# Editing a nanobody against a calcineurin-like phosphoesterase

The surface this nanobody covered centred on a short strand bearing neighbouring arginines. A loop with a proline, a phenylalanine and a lysine led into it, and further loops and helices formed the rim. The target was a calcineurin-like phosphoesterase superfamily protein from Enterobacterales, possibly a single domain of it.

Target sequence: MIRQIAVFSDVHANLPALKAVLEDIDARQITEIYCLGDLVDFAPWPNEVIELVRQRQIPTVMGNHDDRVAFDRPVTPMAKHPPEERDARVEAIALSKATISAENMAYLRDLPFKRRVVLGEGDKAKSLLLVHASANAIHEYIYEDHSPSALAEMCAANHTDGMLMGHTHHAYVRQLATEQGKSLLMGNTGATGRIKPGEPLATYMICTWQEGDISAEIVTVEYNVVETVSAIIHSQIPDFYARELINNSLG

Starting nanobody: QVQLQESGGGLVQAGGSLRLSCAASAADFERYYMGWYRQAPGKERAAAAAAYSNGETEAADSVKGRFTISRDNAKNTVYLQMNSLKPEDTAVYYCAAETYSEGGKSYWGQGTQVTVSS

Computed backbone of the complex, before any changes:
Amino acid sequence: MIRQIAVFSDVHANLPALKAVLEDIDARQITEIYCLGDLVDFAPWPNEVIELVRQRQIPTVMGNHDDRVAFDRPVTPMAKHPPEERDARVEAIALSKATISAENMAYLRDLPFKRRVVLGEGDKAKSLLLVHASANAIHEYIYEDHSPSALAEMCAANHTDGMLMGHTHHAYVRQLATEQGKSLLMGNTGATGRIKPGEPLATYMICTWQEGDISAEIVTVEYNVVETVSAIIHSQIPDFYARELINNSLG
Amino acid sequence: QVQLQESGGGLVQAGGSLRLSCAASAADFERYYMGWYRQAPGKERAAAAAAYSNGETEAADSVKGRFTISRDNAKNTVYLQMNSLKPEDTAVYYCAAETYSEGGKSYWGQGTQVTVSS
Repeated sequence: MIRQIAVFSDVHANLPALKAVLEDIDARQITEIYCLGDLVDFAPWPNEVIELVRQRQIPTVMGNHDDRVAFDRPVTPMAKHPPEERDARVEAIALSKATISAENMAYLRDLPFKRRVVLGEGDKAKSLLLVHASANAIHEYIYEDHSPSALAEMCAANHTDGMLMGHTHHAYVRQLATEQGKSLLMGNTGATGRIKPGEPLATYMICTWQEGDISAEIVTVEYNVVETVSAIIHSQIPDFYARELINNSLG
Repeated sequence: QVQLQESGGGLVQAGGSLRLSCAASAADFERYYMGWYRQAPGKERAAAAAAYSNGETEAADSVKGRFTISRDNAKNTVYLQMNSLKPEDTAVYYCAAETYSEGGKSYWGQGTQVTVSS
């Protein structure tokens, strides 16, 4: 018996990217789909992204951008950002707060911060913890080089055989072993809608359970980036985000 | 800071039903992830069902269609309705409560035994 789930995250209101990812998942006939959050900010379709996820009944966890928007939290400057990006970020997030409908805001406020998926039966069953960033925080960056012992401790505290994460926008798959020899799966889905330099255009993850073994695969998906870029330019979102998307996608 | 007490376990014949309850002493019960886990003899503790703060629920493949988790936030109580019980369901059943606000800490009850005879 084989079980497959598809997991995407960090959509950032990029509706063309989300549609392309869902079309790829559907073409593979995978019906169990999860979203690890960050549905909003930086592209001009926050309501449409939320509504598509809701219409498809895709179980979703809250990302840090969803939380900030839904609870009207302040925008904290990030030291690594140049001044243009800092100003653009404040403006883009304020636009999300101003334009997301009351119904979709209520939906975001009700998102759980984690989910569990248990695949298989008996001694072969495996548990996966689905979080936006980490088991400990909604904004913690878990990169591919994170301490193996720290990750094993998170899994033990959460009684899970693996964690699927987003937030970093850098996709990876990592297999670890505990000191007792237990195999743990660490996966990062990367980003559907907001890539970083050196990453594929859009990514999602397929996680497979087969006879007690769990594995994962990063899937890259092309989408009409020009459509998103044009929409940003013709919107109130700062053009910084259109330039970022062009540069990262063509580069 | 959260205390959980399970009840409703016991001996039941295969094909029968049981309803487990878990009473919680928690100030903001509605914000907690609530779950049922089970541990069969010689096995690791495993998740059986979850009730999320937004009202959504999930169940492990082995119990889908037979077990139903529900919660009553007014009574600070979570339930597990177990139908069509099988000998393989014999286990100690644990209630758990979890939240991000405490570093992902889990609170556990002491467990209630369910024994399904053939």

All structures and binding effects described here were computed, and none were measured. Residues are numbered sequentially along each chain, without an antibody numbering scheme.

At the start, the binder's CDR2 lay against the target's Pro112 and Arg115, CDR3 reached Phe113, Lys114 and Arg116, and framework residues extended the contact. A script chose each edit and applied it to the baseline, meaning the best design up to that point.

## Leucine in place of Glu56

With leucine in place of the binder's Glu56, predicted binding was far weaker. This CDR2 glutamate had formed a salt bridge with the target's Arg115, which leucine cannot do. The mutant could not be placed reliably on the target, so the lost charge pair is an inferred cause.

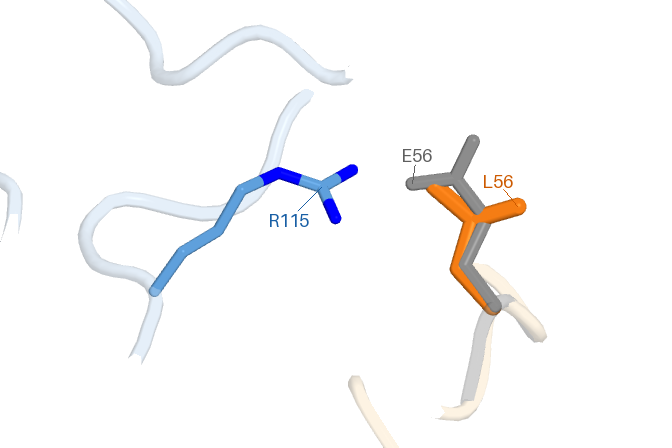
Leucine (orange) in place of Glu56 (gray), overlaid on the earlier pose, with the target's Arg115 (blue). Dashes in these pictures mark polar contacts in a single prediction; some don't hold up in repeat predictions, and the text doesn't count them.

## Tryptophan in place of Ser106

Tryptophan in place of Ser106, in CDR3, underperformed badly in silico. The serine had no consistent contact with the target, and the mutant's binding position was uncertain. The contacts did not explain the loss, though so large a ring may have disturbed the loop.

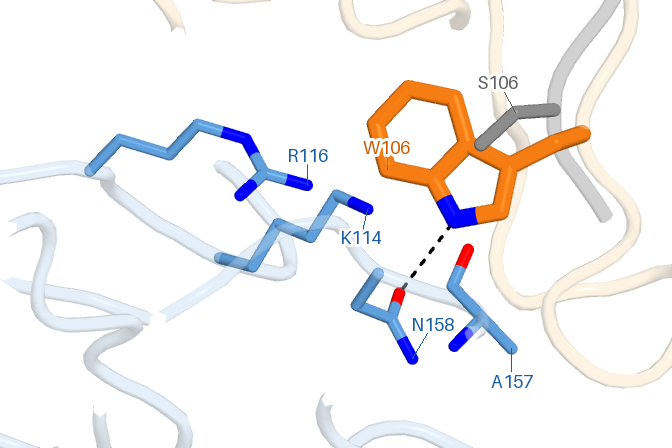
Tryptophan in place of Ser106, with the target's Lys114, Arg116, Ala157 and Asn158.

## Tryptophan in place of Tyr52

Putting tryptophan in place of Tyr52 brought a large predicted loss. The CDR2 tyrosine had rested against the target's Pro112 and Arg115 and hydrogen-bonded to the backbone of Arg116. No dependable pose emerged for the mutant. Tryptophan is bulkier and has no hydroxyl, so it probably could not reproduce that fit.

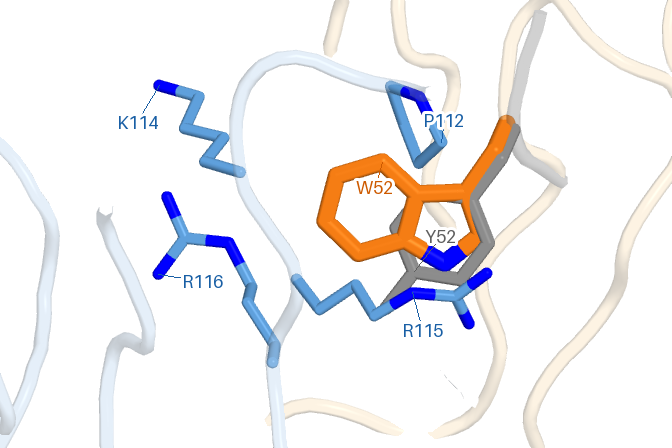
Tryptophan in place of Tyr52, overlaid on the earlier pose, with the target's Pro112, Lys114, Arg115 and Arg116.

## Tyrosine in place of Glu58

The mutant with tyrosine in place of Glu58 ranked far worse. Like its CDR2 neighbour Glu56, this glutamate had paired with the target's Arg115. Aromatic rings can stack against arginine, but the mutant found no convincing placement, suggesting that a ring was a poor substitute for the charge.

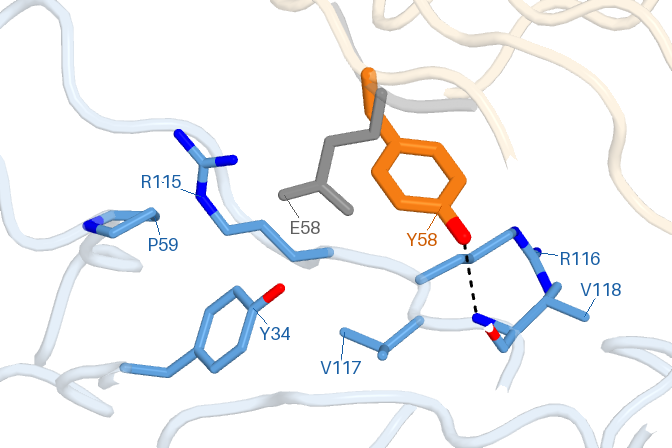
Tyrosine in place of Glu58, with target residues including Tyr34, Pro59, Arg115 and Val118.

## Arginine in place of Tyr33

Arginine in place of Tyr33, in CDR1, was expected to make a much weaker binder. The tyrosine had only grazed the target's Arg116. The mutant's pose was unresolved, but a positive charge near Arg116 and Lys114 would plausibly be repelled.

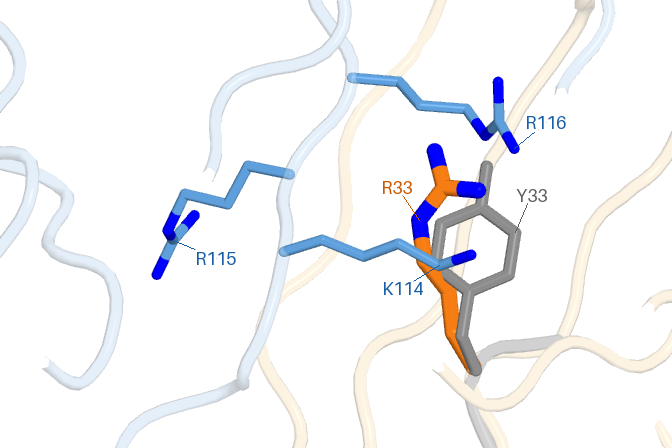
Arginine in place of Tyr33, overlaid on the earlier pose, with the target's Lys114, Arg115 and Arg116.

## Glutamine in place of Glu56

Glutamine in place of Glu56 ranked worse, though the drop was smaller than with leucine. Glutamine keeps nearly the shape of glutamate but cannot form its salt bridge with the target's Arg115. Although this pose too was uncertain, the comparison pointed to the charge itself as important.

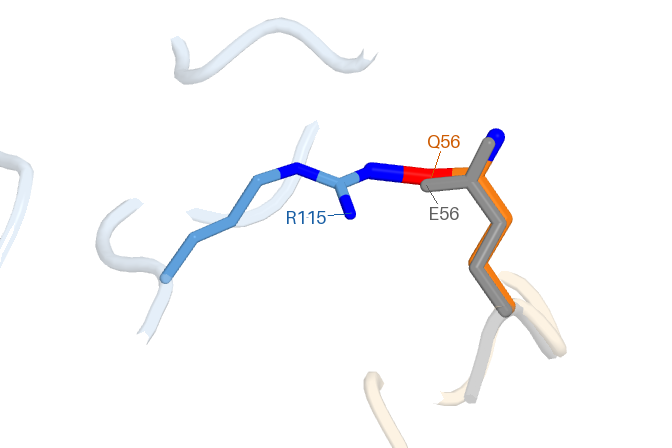
Glutamine in place of Glu56, with the target's Arg115.

## Isoleucine in place of Thr99

With isoleucine in place of Thr99, the mutant outperformed the baseline in silico. The CDR3 threonine had just brushed the target's Phe113, and isoleucine made no lasting target contact. Next door, the binder's Tyr100 lost its hydrogen bond to the backbone of the target's Ser134. These contacts did not account for the gain, which may have come from the shape of the loop. Ile99 was carried forward.

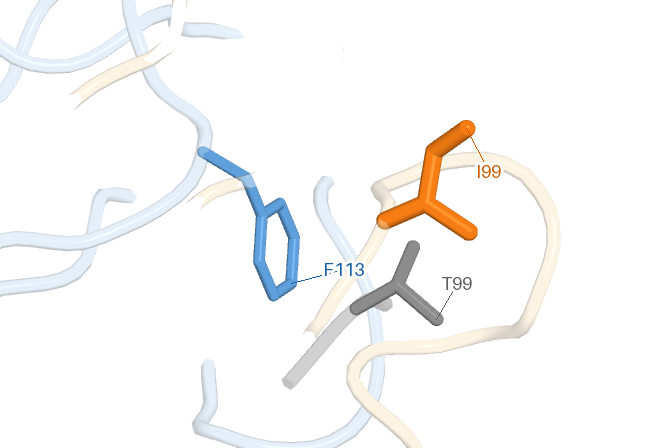
Isoleucine in place of Thr99, with the target's Phe113.

## Tyrosine in place of Asn54

Predicted binding fell sharply with tyrosine in place of Asn54. The small CDR2 asparagine had sat against Asp110, on a target helix. The mutant had no well-defined position on the target, perhaps because the ring needed more room than this spot offered.

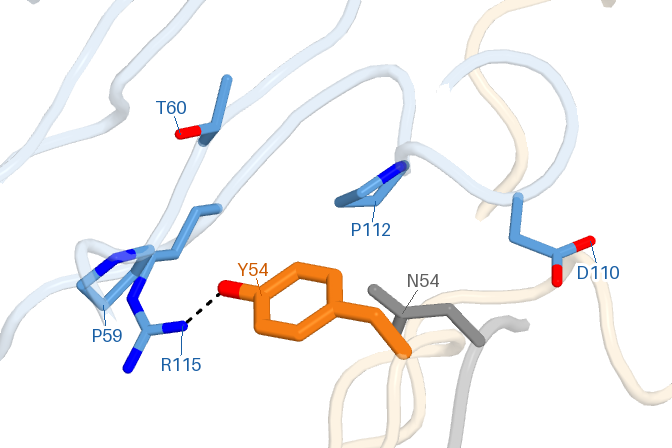
Tyrosine in place of Asn54, with the target's Pro59, Thr60, Asp110, Pro112 and Arg115.

## Serine in place of Glu56

Serine in place of Glu56 gave a predicted loss and left the pose in doubt. Short and neutral, serine cannot sustain the salt bridge with the target's Arg115. As with glutamine, polarity alone seemed insufficient.

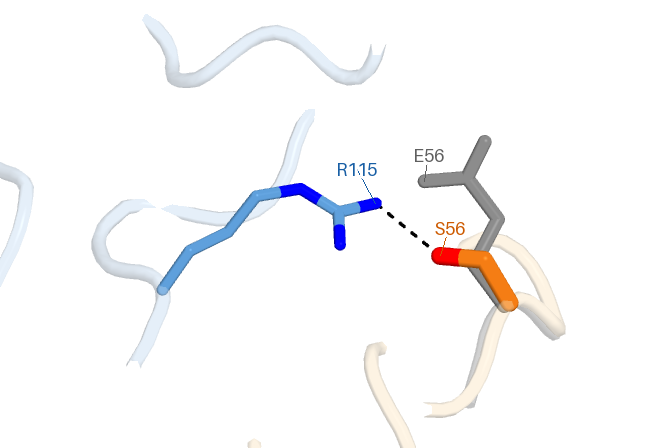
Serine in place of Glu56, with the target's Arg115.

## Leucine in place of Tyr100

Leucine in place of Tyr100 ranked about the same as the baseline. In that baseline, the CDR3 tyrosine lay against the target's Asp67, Phe113 and Ile138. Leucine gave up Asp67 but kept the hydrophobic partners, suggesting that nonpolar contact mattered more than the ring or hydroxyl. Tyr100 stayed.

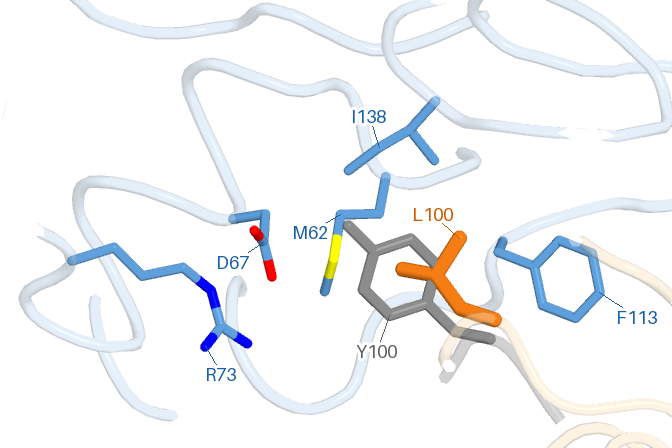
Leucine in place of Tyr100, with the target's Met62, Asp67, Arg73, Phe113 and Ile138.

## Glutamine in place of Tyr52

The design with glutamine in place of Tyr52 was expected to be a far weaker binder, and its placement was unreliable. Glutamine can hydrogen-bond, but has no ring to lay against the target's Pro112 and Arg115. Together with the tryptophan mutant, this suggested a need for tyrosine's particular combination of a flat ring and a hydroxyl positioned to reach the Arg116 backbone.

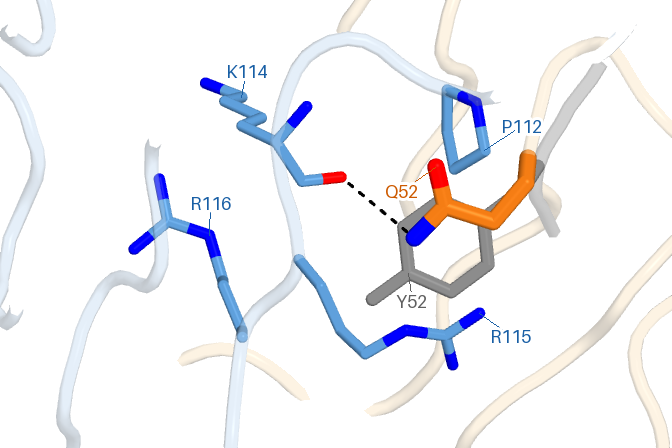
Glutamine in place of Tyr52, with the target's Pro112, Lys114, Arg115 and Arg116.

## Glutamine in place of Gly104

Glutamine in place of Gly104 produced a predicted gain. The CDR3 glycine had only skimmed the target's Phe113, Lys114 and Ala135. Glutamine settled against Phe113 and Lys114 and hydrogen-bonded to the target's Asn158, so its length and polar tip probably put an underused space to work. Gln104 joined Ile99 in the baseline.

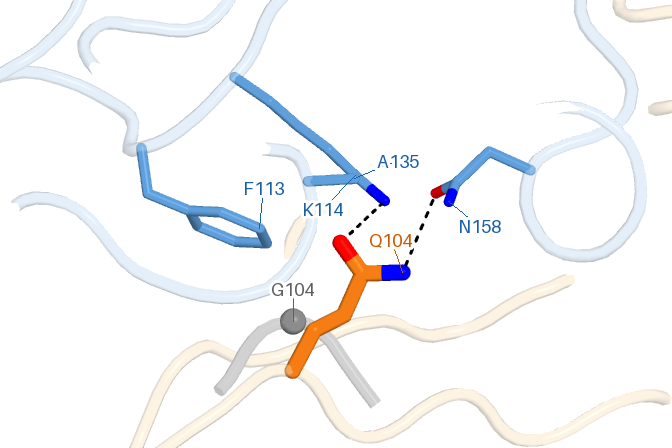
Glutamine in place of Gly104, with the target's Phe113, Lys114, Ala135 and Asn158.

## Isoleucine in place of Tyr33

With isoleucine in place of Tyr33, predicted binding was much stronger. By this stage, the tyrosine leaned on the target's Arg116 and hydrogen-bonded to it. Isoleucine instead nestled against the target's Pro112, Phe113 and Lys114, while the binder's Gln104 gained contact with the target's Asn136. A compact hydrophobic side chain apparently suited this loop better than either tyrosine or charged arginine. Ile33 was kept.

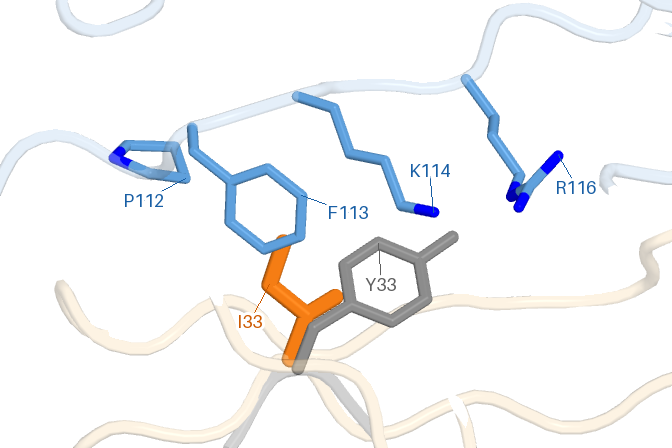
Isoleucine in place of Tyr33, with the target's Pro112, Phe113, Lys114 and Arg116.

## Arginine in place of Glu56

Arginine in place of Glu56 ranked far worse, with no trustworthy pose. It removed the salt-bridge partner of the target's Arg115 and offered a like charge instead, probably adding repulsion. Every replacement tried here lacked the negative charge, and each underperformed in silico.

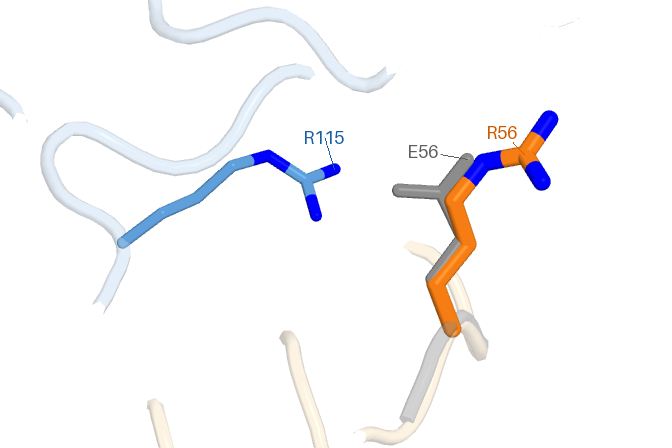
Arginine in place of Glu56, overlaid on the earlier pose, with the target's Arg115.

## Lysine in place of Tyr100

Lysine in place of Tyr100 weakened predicted binding. The tyrosine now touched the target's Phe113, Ala137 and Ile138 and hydrogen-bonded to the Ile138 backbone. Lysine kept contact with Phe113 and Ile138, reached Met62 and formed a salt bridge with Asp67, but it lost the hydrogen bond and came close to the target's positive Arg73.

Elsewhere, the binder's Ile33 lost touch with Pro112 and Lys114, and its Tyr37 with the target's His159. Since neutral leucine had been tolerated, repulsion and this wider loosening may have outweighed the new salt bridge.

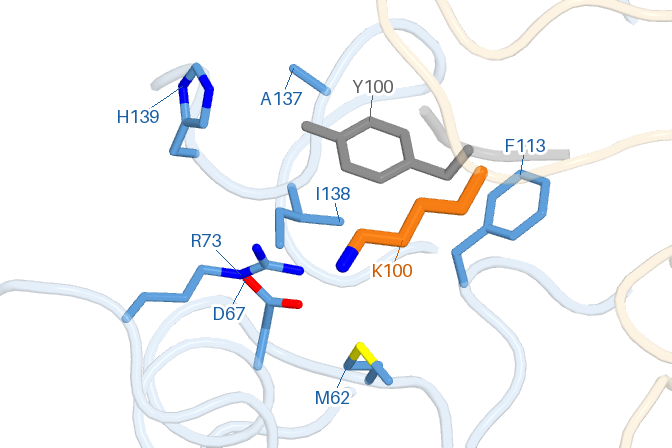
Lysine in place of Tyr100, with target residues including Met62, Asp67, Arg73, Phe113 and Ile138.

## The resulting design

The best design combined Ile33, Ile99 and Gln104. It ranked far better than the start, and its interface was predicted with confidence. In this complex, Gln104 lay against the target's Phe113 and Asn136, with a hydrogen bond between its backbone and that of Asn136.

Final nanobody: QVQLQESGGGLVQAGGSLRLSCAASAADFERYIMGWYRQAPGKERAAAAAAYSNGETEAADSVKGRFTISRDNAKNTVYLQMNSLKPEDTAVYYCAAEIYSEGQKSYWGQGTQVTVSS

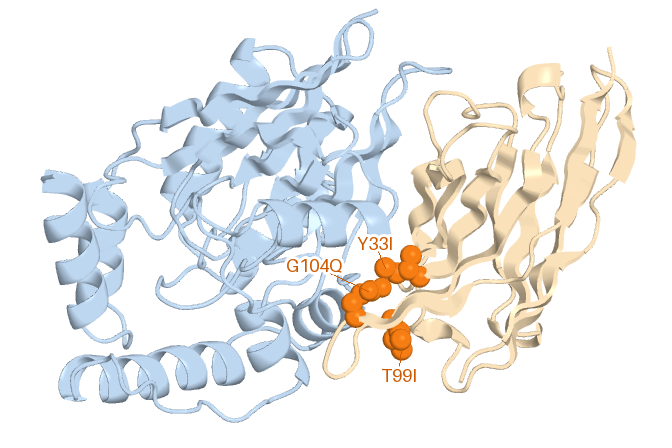
The whole final complex, with the target pale blue, the binder pale orange and side chains that differ from the start as orange spheres.

## What this target wants from a binder

Along the target's basic strand, the predictions favored negative charge: glutamates at binder positions 56 and 58 facing Arg115, and tyrosine at 52 reaching the Arg116 backbone. The binder's Glu98 paired with Lys114 and Arg116, and its Tyr37 also engaged Arg116. Framework residues Lys43, Glu44 and Asp61 formed salt bridges with the target's Asp123, Lys182 and Arg3, respectively. Position 98 and these framework positions were never varied, so their contributions remained untested.

Around the target's Phe113, the predictions favored close, uncharged packing: isoleucine at binder position 33, tyrosine or leucine at 100, and glutamine at 104. Isoleucine was also preferred at 99, for reasons the contacts left unclear.

The predictions argued against removing the negative charge at 56 or 58, replacing Tyr52, adding bulky rings at 54 or 106, and placing a positive charge at 33, 56 or 100.